# A minibinder against a polysaccharide lyase helical domain

The target is the N-terminal alpha-helical domain of a family 8 polysaccharide lyase from Avibacterium avium.

Target sequence: MPRFRLSKVMCMLAPVMLASIPTLPVYAETNSVVAVEHAKTQNAYNQILQNWKNHLTGISLDTTNNMANNAKQALLSNDTFDFSEQKTAGAKIRSTVNTIRDLAVGYNKSGSQFYQNQDAKQLIVSSLEKIHIGGYQVGEKEYGNFMSQFLRDIAGYE

Starting binder, 65 residues: MTEEEELVVEALRSGPNPEDKKFLVRELKKNLGLTAREVYEIFKENNGEDDPDLEEVIKEVEKEE

In silico complex, binder last:
């Protein structure tokens, strides 16, 4: 899965705490700190993703059905995928991604009118493809790996 | 951008309304050990766009601290 392109400004944050004595194990300790920080961040990512998924799927069936039905109607409209207004393209892409999310919650929530509905799944998948293509065409960042992974997980798409 | 900063920005982008933003700010604080102000500063410096709804959410969550 391609990642969103991020700003190049962040390249300056390399660790500058190089030991004045490169033959000492200071570099090994620095690598251990980096490994600990990476594990901490990955644990946070997984926990937040799980809690976010539970939060979204824990809303009532009536709310789920209403928002998922509204999302389905919106995703069938060509305007929902019109990112041609340069000033607002990024915000619109994110808004359309969140509309896809609403339908995906309906797809995943037991008892919903969209639960395991294959037409809804196909609309989620095709809508994600439209976002990917449209984002490249207007030079906007793709939606983040966090949201992409969430939507693929709850829609059962690999 | 560091992995932590990337997580803050991408999680908050996934919650478009104030209630979702508030939930995600609380999750970021809990799981990263940050204050609401620190979450907001990371987002503001790295998102590239203003988010007035997030600014209001941060003010609310700060009152809990």
């Amino acid at each position: 899965m391609p990642r969103f392109r991020l700003s190049k400004v962040m390249c300056m944050l390399a660790p500058v705490m190089l030991a004045s004595i490169p033959t000492l194990p200071v570099y090994a300790e620095t690598n251990s700190v980096v490994a600990v920080e990476h594990a901490k961040t990955q644990n946070a990512y997984n926990q937040i993703l799980q809690n976010w998924k539970n939060h979204l799927t824990g809303i009532s069936l009536d709310t789920t059905n209403n928002m998922a039905n509204n999302a389905k109607q919106a995703l069938l409209s060509n305007d929902t995928f019109d990112f041609s207004e340069q000033k607002t393209a990024g915000a619109k892409i994110r808004s359309t991604v969140n509309t896809i999310r609403d339908l995906a919650v309906g797809y995943n929530k037991s008892g919903s009118q969209f639960y395991q509905n294959q037409d809804a799944k196909q609309l989620i998948v095709s809508s994600l493809e439209k976002i990917h293509i449209g984002g490249y065409q207007v030079g906007e960042k793709e939606y983040g790996n966090f949201m992409s992974q969430f939507l693929r997980d709850i829609a059962g798409y690999e | 951008m560091t992995e932590e900063e990337e997580l803050v920005v991408e999680a908050l982008r996934s919650g478009p309304n104030p209630e979702d933003k508030k939930f995600l700010v609380r999750e970021l604080k809990k799981n990263l050990g940050l204050t609401a102000r620190e979450v907001y500063e990371i987002f503001k410096e790295n998102n590239g766009e203003d988010d007035p709804d997030l600014e209001e959410v941060i003010k609310e969550v700060e009152k809990e601290e």

The site combines a helical stretch of the target carrying Ala44, Tyr45, Ile48 and Trp52, a segment from Gly144 to Phe146, and a basic patch at Arg94 and Arg101. The binder meets it mainly with its first two helices and the loop between them.

Structures and binding outcomes here are all computed, not measured. Every mutation is in the binder, and each mutant is built on and compared with the baseline, the best design so far.

## The helices facing target Trp52 and Tyr45

In terms of binding the target, S14H with D20E presumably makes the binder superior to the starting baseline. In helix 1, Ser14 hydrogen-bonds to target Trp52. His14 gives that up, but as the pose shifts it reaches target Met147 and bonds through its backbone to target Arg101. In helix 2, the longer Glu20 keeps the aspartate's salt bridge to that arginine. Either mutation could be responsible, and both carry forward.

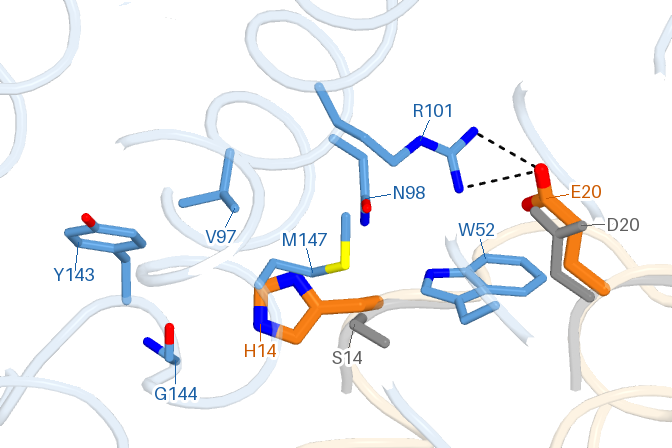
S14H and D20E near target Trp52, Arg101 and Met147, with old side chains gray, new ones orange and target residues blue. Throughout, dashed lines are the polar contacts of just the one model drawn; the discussion ignores those that don't recur across predictions.

I'd call M1F with E20M a heavy predicted loser for binding. The binder's terminal Met1 has no lasting contact, whereas its Glu20 lies against target Trp52 and pairs with target Arg101. The mutant cannot be placed reliably, plausibly because methionine lacks the charge for that pairing.

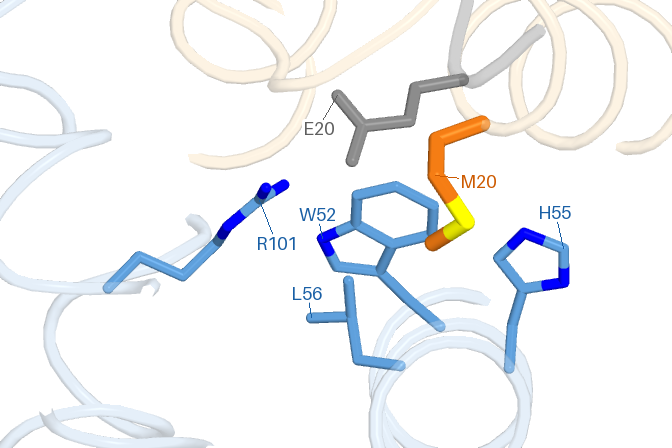
E20M laid onto the baseline pose, beside target Trp52 and Arg101.

If E4I with L24P is tested, it should come out far behind the baseline. Glu4 in helix 1 only grazes target Thr41, while Leu24 in helix 2 rests on target Trp52. No dependable complex emerges. Proline lacks the amide hydrogen that a helix needs, so I suspect damage to helix 2.

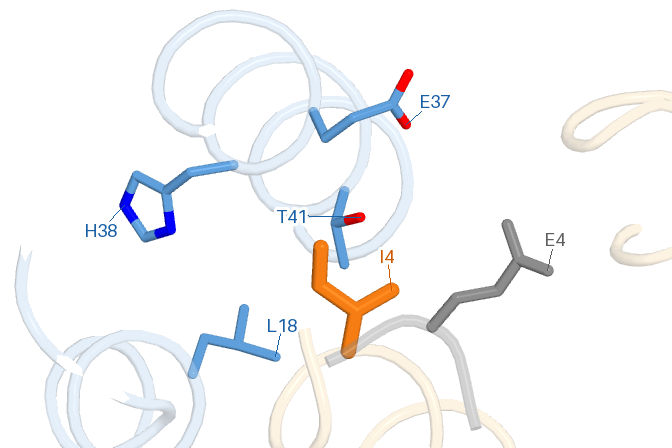
E4I laid onto the baseline pose, near target His38 and Thr41.

L7Y with R13Q presumably makes the binder superior to the baseline. In helix 1, Leu7 sits among target Ala44, Tyr45, Ile48 and Phe146; in a shifted pose, the larger Tyr7 meets target Thr41, Gln42 and Tyr45. Binder Gln13 still touches target Arg94, now without a like charge, and adds a backbone hydrogen bond to target Asn98. Relief of repulsion may help, though it is not isolated. Both mutations join the baseline.

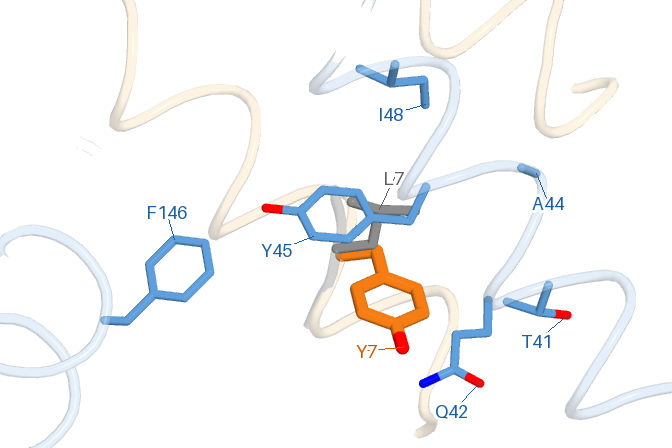
L7Y among target Thr41, Gln42, Tyr45 and Ile48.

I'd call H14D with F23T a loser by a wide predicted margin, with no trustworthy pose. In the baseline, binder His14 nestles against target Leu49, Trp52, Met147 and Phe150, and Phe23 in helix 2 covers target Asn51, Trp52 and His55. Aspartate would bring a charge into greasy surroundings, and threonine would offer much less surface than the ring.

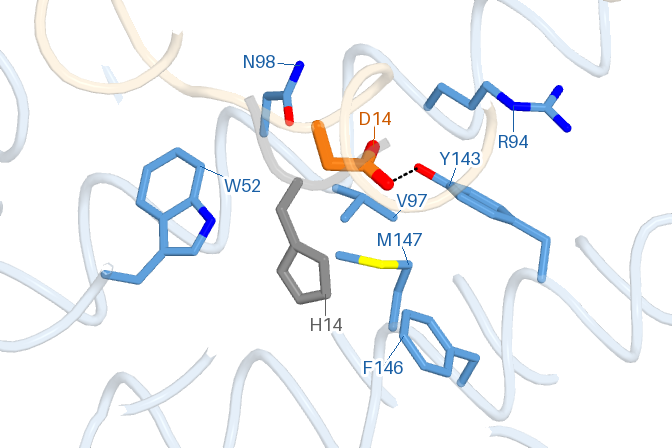
H14D near target Trp52, Phe146 and Met147.

If E20P with K30Y is tested, it should fall far behind the baseline. Both sit in helix 2, where Lys30 has no regular target partner. Pro20 removes the acid that pairs with target Arg101 and constrains the backbone, either of which could explain why the binder's placement becomes uncertain.

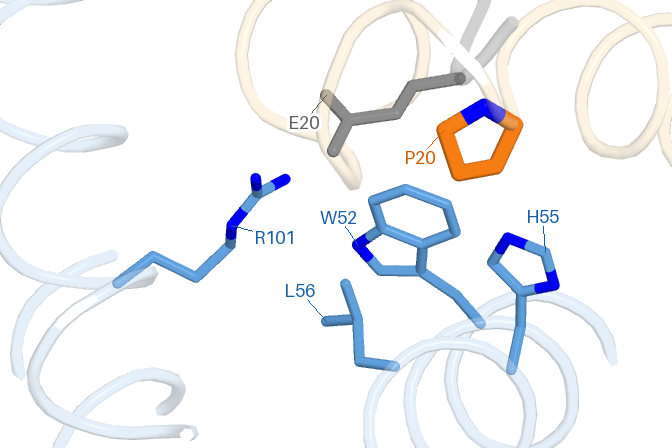
E20P laid onto the baseline pose, beside target Trp52 and Arg101.

## Helix 1 and the loop, by target Phe146 and Asn98

For binding, Q13R with H14A presumably lifts the design above the baseline. Binder Ala14 keeps the backbone bond to target Arg101 and touches target Phe146 in place of the histidine's broader contacts. The pose shifts, and binder Tyr7 gains target Ile48 and a hydrogen bond to the backbone of target Tyr45. Binder Arg13 restores the like charge by target Arg94, so that repulsion seems tolerable. Perhaps the small alanine lets helix 1 settle better. Both mutations are kept.

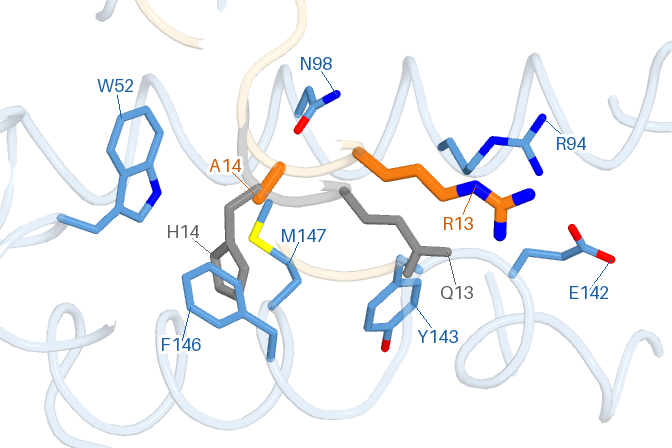
H14A and Q13R near target Arg94, Asn98 and Phe146.

I'd call E10Y with A14H a predicted loser for binding. Glu10 in helix 1 hydrogen-bonds to the backbone of target Asn145, while Tyr10 only leans on target Phe146. Binder His14 recovers its hydrophobic neighbors, but binder Tyr7 loses its recent gains. Broader contact at position 14 evidently does not guarantee improvement.

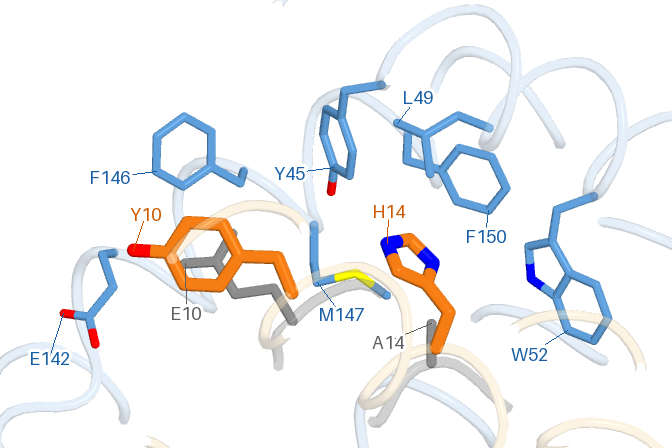
A14H and E10Y near target Trp52, Phe146 and Met147.

If P16E with E19K is tested, it should come out behind the baseline. The binder's loop residue Pro16 rests on target Asn98. Glu16 adds a hydrogen bond there and a salt bridge to target Arg101, but approaches the negative target Asp102. Lys19 in helix 2 drops the glutamate's bond to target His55, and binder Arg13 loses its backbone bond to target Asn98. These costs apparently outweigh the gains.

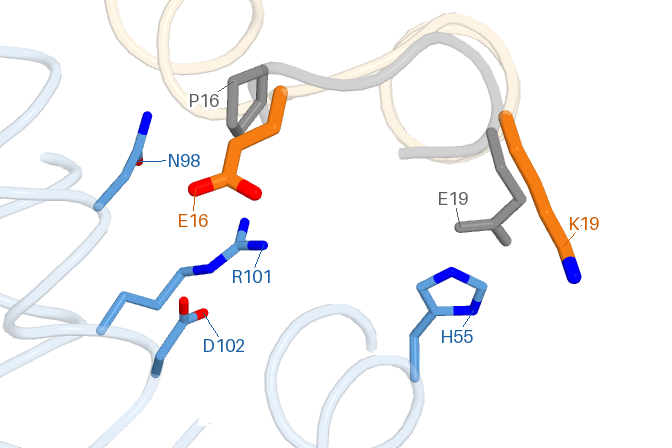
P16E and E19K with target His55, Asn98, Arg101 and Asp102.

## Helix 2 and its neighbors along the target's helical face

T2E with F23N presumably leaves the binder far inferior to the baseline, and no convincing pose is found. Thr2, ahead of helix 1, makes no consistent contact, so the likelier cause is removal of the binder's Phe23 ring from target Trp52 and His55. This echoes the mutant carrying F23T, although neither changes position 23 alone.

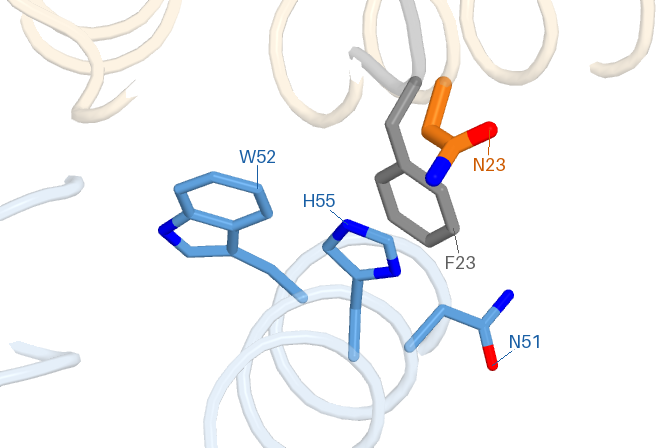
F23N laid onto the baseline pose, against target Asn51, Trp52 and His55.

I'd call P16H with L32I a major loser for predicted binding. Binder His16 stays on target Asn98 and adds a hydrogen bond to target Arg101. In helix 2, Ile32 keeps the leucine's contact with target Ile48 but loses target Tyr45, and binder Tyr7 slips off target Ile48. Losing proline's rigidity or adding a beta-branched helix residue may matter; the contacts alone do not explain so large a drop.

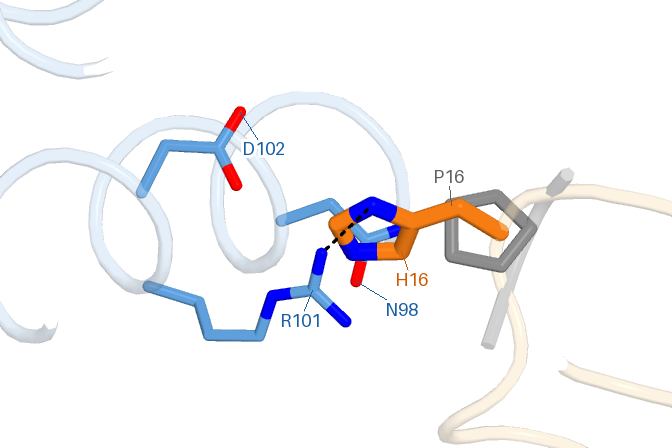
P16H beside target Asn98, Arg101 and Asp102.

If Y7W with E19P is tested, it should trail the baseline. Binder Trp7 still touches target Tyr45, but loses the tyrosine's hydrogen bond and its contacts with target Ile48 and Phe146, suggesting that indole is too bulky here. Binder Pro19 also gives up the bond to target His55.

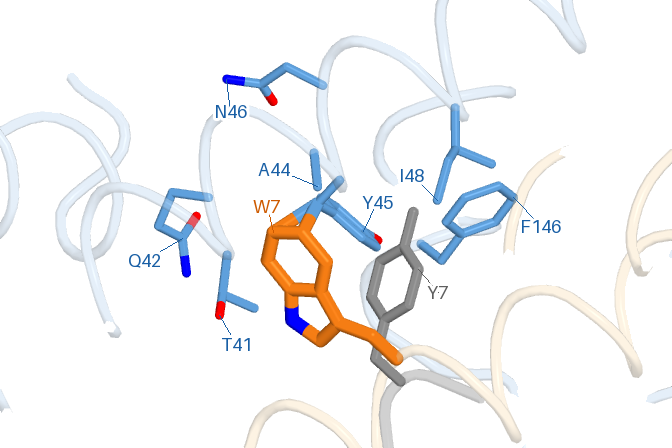
Y7W among target Tyr45, Ile48 and Phe146.

R13L with G15Y presumably makes the binder much inferior to the baseline. Gly15 in the binder's loop only brushes target Trp52 and Arg101. In a different pose, Tyr15 lies against target Arg94, Val97 and Tyr143, while binder Leu13 loses the arginine's hold on target Arg94 and Asn98. The original arrangement may depend on glycine's small size or backbone freedom.

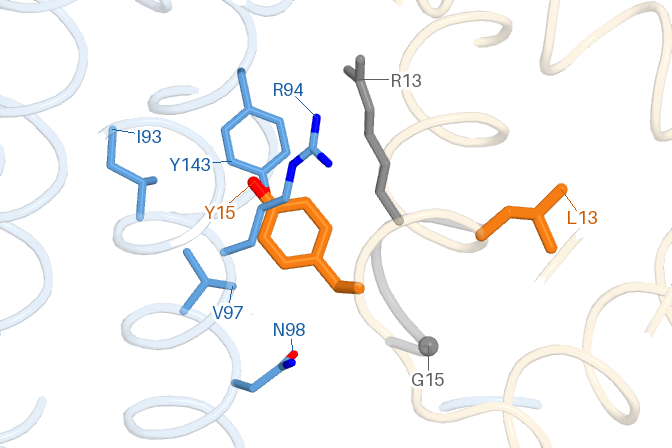
G15Y and R13L, with the old binder laid onto the new pose, near target Arg94, Val97 and Tyr143.

I'd call E6D with E27W a severe predicted loser, with no well-defined placement. Glu6 in helix 1 has no persistent partner, but Glu27 in helix 2 touches target Ile48 and hydrogen-bonds to target Asn51. Tryptophan may crowd that spot, and aspartate may weaken helix 1.

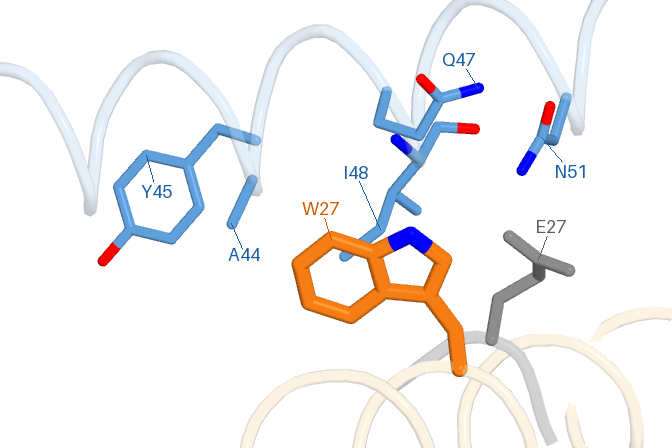
E27W laid onto the baseline pose, near target Ile48 and Asn51.

## The binder's acids and the surface around target Phe146

If E10L with E20L is tested, it should land far behind the baseline. Leucine can reproduce neither binder Glu10's hydrogen bond to the backbone of target Asn145 nor binder Glu20's salt bridge to target Arg101. The pose becomes unreliable, consistent with these acids locating the two helices.

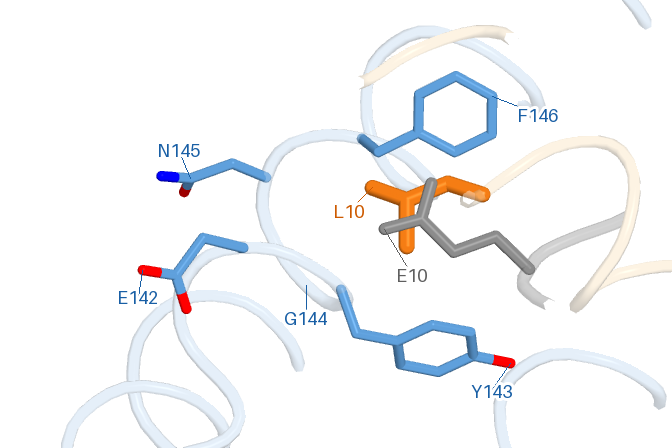
E10L beside target Gly144, Asn145 and Phe146.

A11K with E49Y presumably leaves binding far inferior to the baseline's, again without a credible complex. Ala11 in helix 1 tucks against target Phe146, where a long, charged lysine probably fits badly. Tyr49 also removes the salt bridge from the binder's loop residue Glu49 to target Arg94.

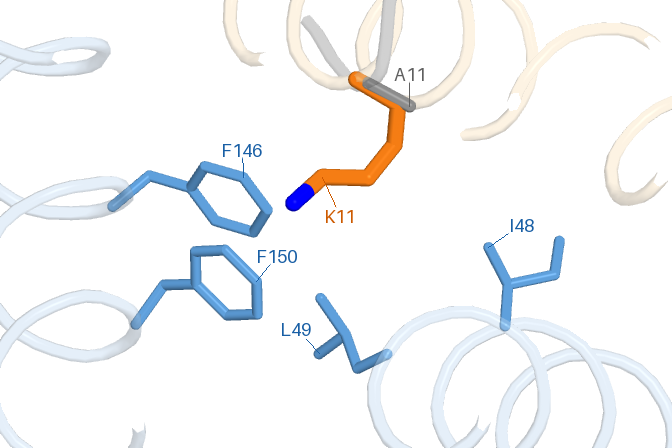
A11K among target Ile48, Leu49, Phe146 and Phe150.

I'd call E10Q with E20Q a loser for modelled binding. Binder Gln10 hydrogen-bonds to the target backbone at Gly144 instead of Asn145, and binder Gln20 stays on target Trp52 without the salt bridge. The drop is smaller than with two leucines, suggesting that polarity and shape preserve part of what the acids provide.

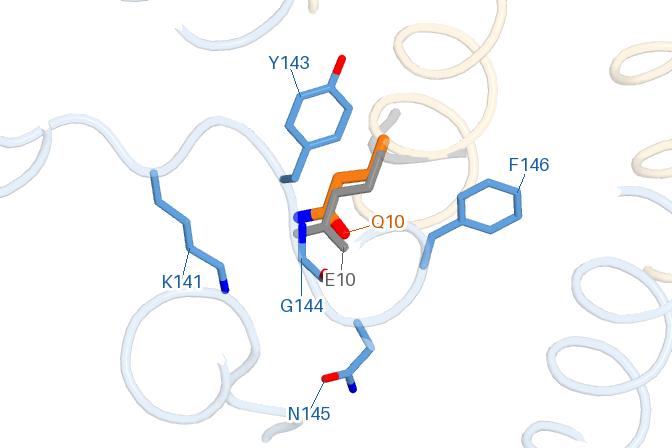
E10Q beside target Gly144, Asn145 and Phe146.

If E6K with Y7L is tested, it should come out ahead of the baseline. Binder position 6 has no stable contact before or after. Binder Leu7 loses the tyrosine's hydrogen bond but adds target Ala44 to its contacts with target Tyr45, Ile48 and Phe146. Binder Arg13 gains a bond to the backbone of target Glu142, and binder Leu28 and Asn31 reach target Ile48 and Ala44 respectively, while binder Glu3 and Leu32 lose contacts. Leucine may fit this nonpolar patch better, though an indirect effect of Lys6 remains possible. Both mutations are kept.

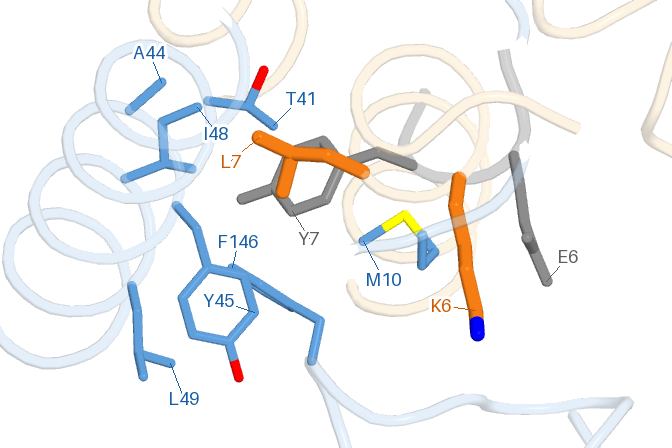
Y7L and E6K near target Ala44, Tyr45, Ile48 and Phe146.

## The whole interface

This last mutant is the best overall and is predicted to bind far better than the start. Its net mutations are E6K, S14A and D20E, since positions 7 and 13 have returned to their original residues.

Final binder: MTEEEKLVVEALRAGPNPEEKKFLVRELKKNLGLTAREVYEIFKENNGEDDPDLEEVIKEVEKEE

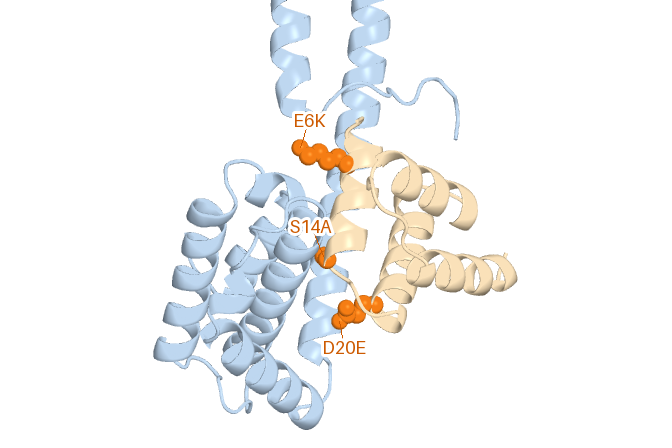
The final complex, with the target pale blue, the binder pale orange and side chains that differ from the start as orange spheres.

The predictions favor a compact hydrophobic face on the binder: Leu7 against target Ala44, Tyr45 and Ile48, small residues at 11 and 14 by target Phe146, and Phe23 and Leu24 on target Trp52. Around that face they favor acids, with binder Glu10 at the backbone of target Asn145 and Phe146, Glu20 at target Arg101, Glu49 at target Arg94, and Glu19 and Glu27 at target His55 and Asn51. They also favor keeping the binder's Gly15 and Pro16 loop, preceded by a long polar residue at 13.

They disfavor removing those acids, putting proline in helix 2, placing charges at 11 or 14, shrinking Phe23, and using tryptophan at 7 or 27. Because every mutant pairs two mutations, each single-position preference remains an inference.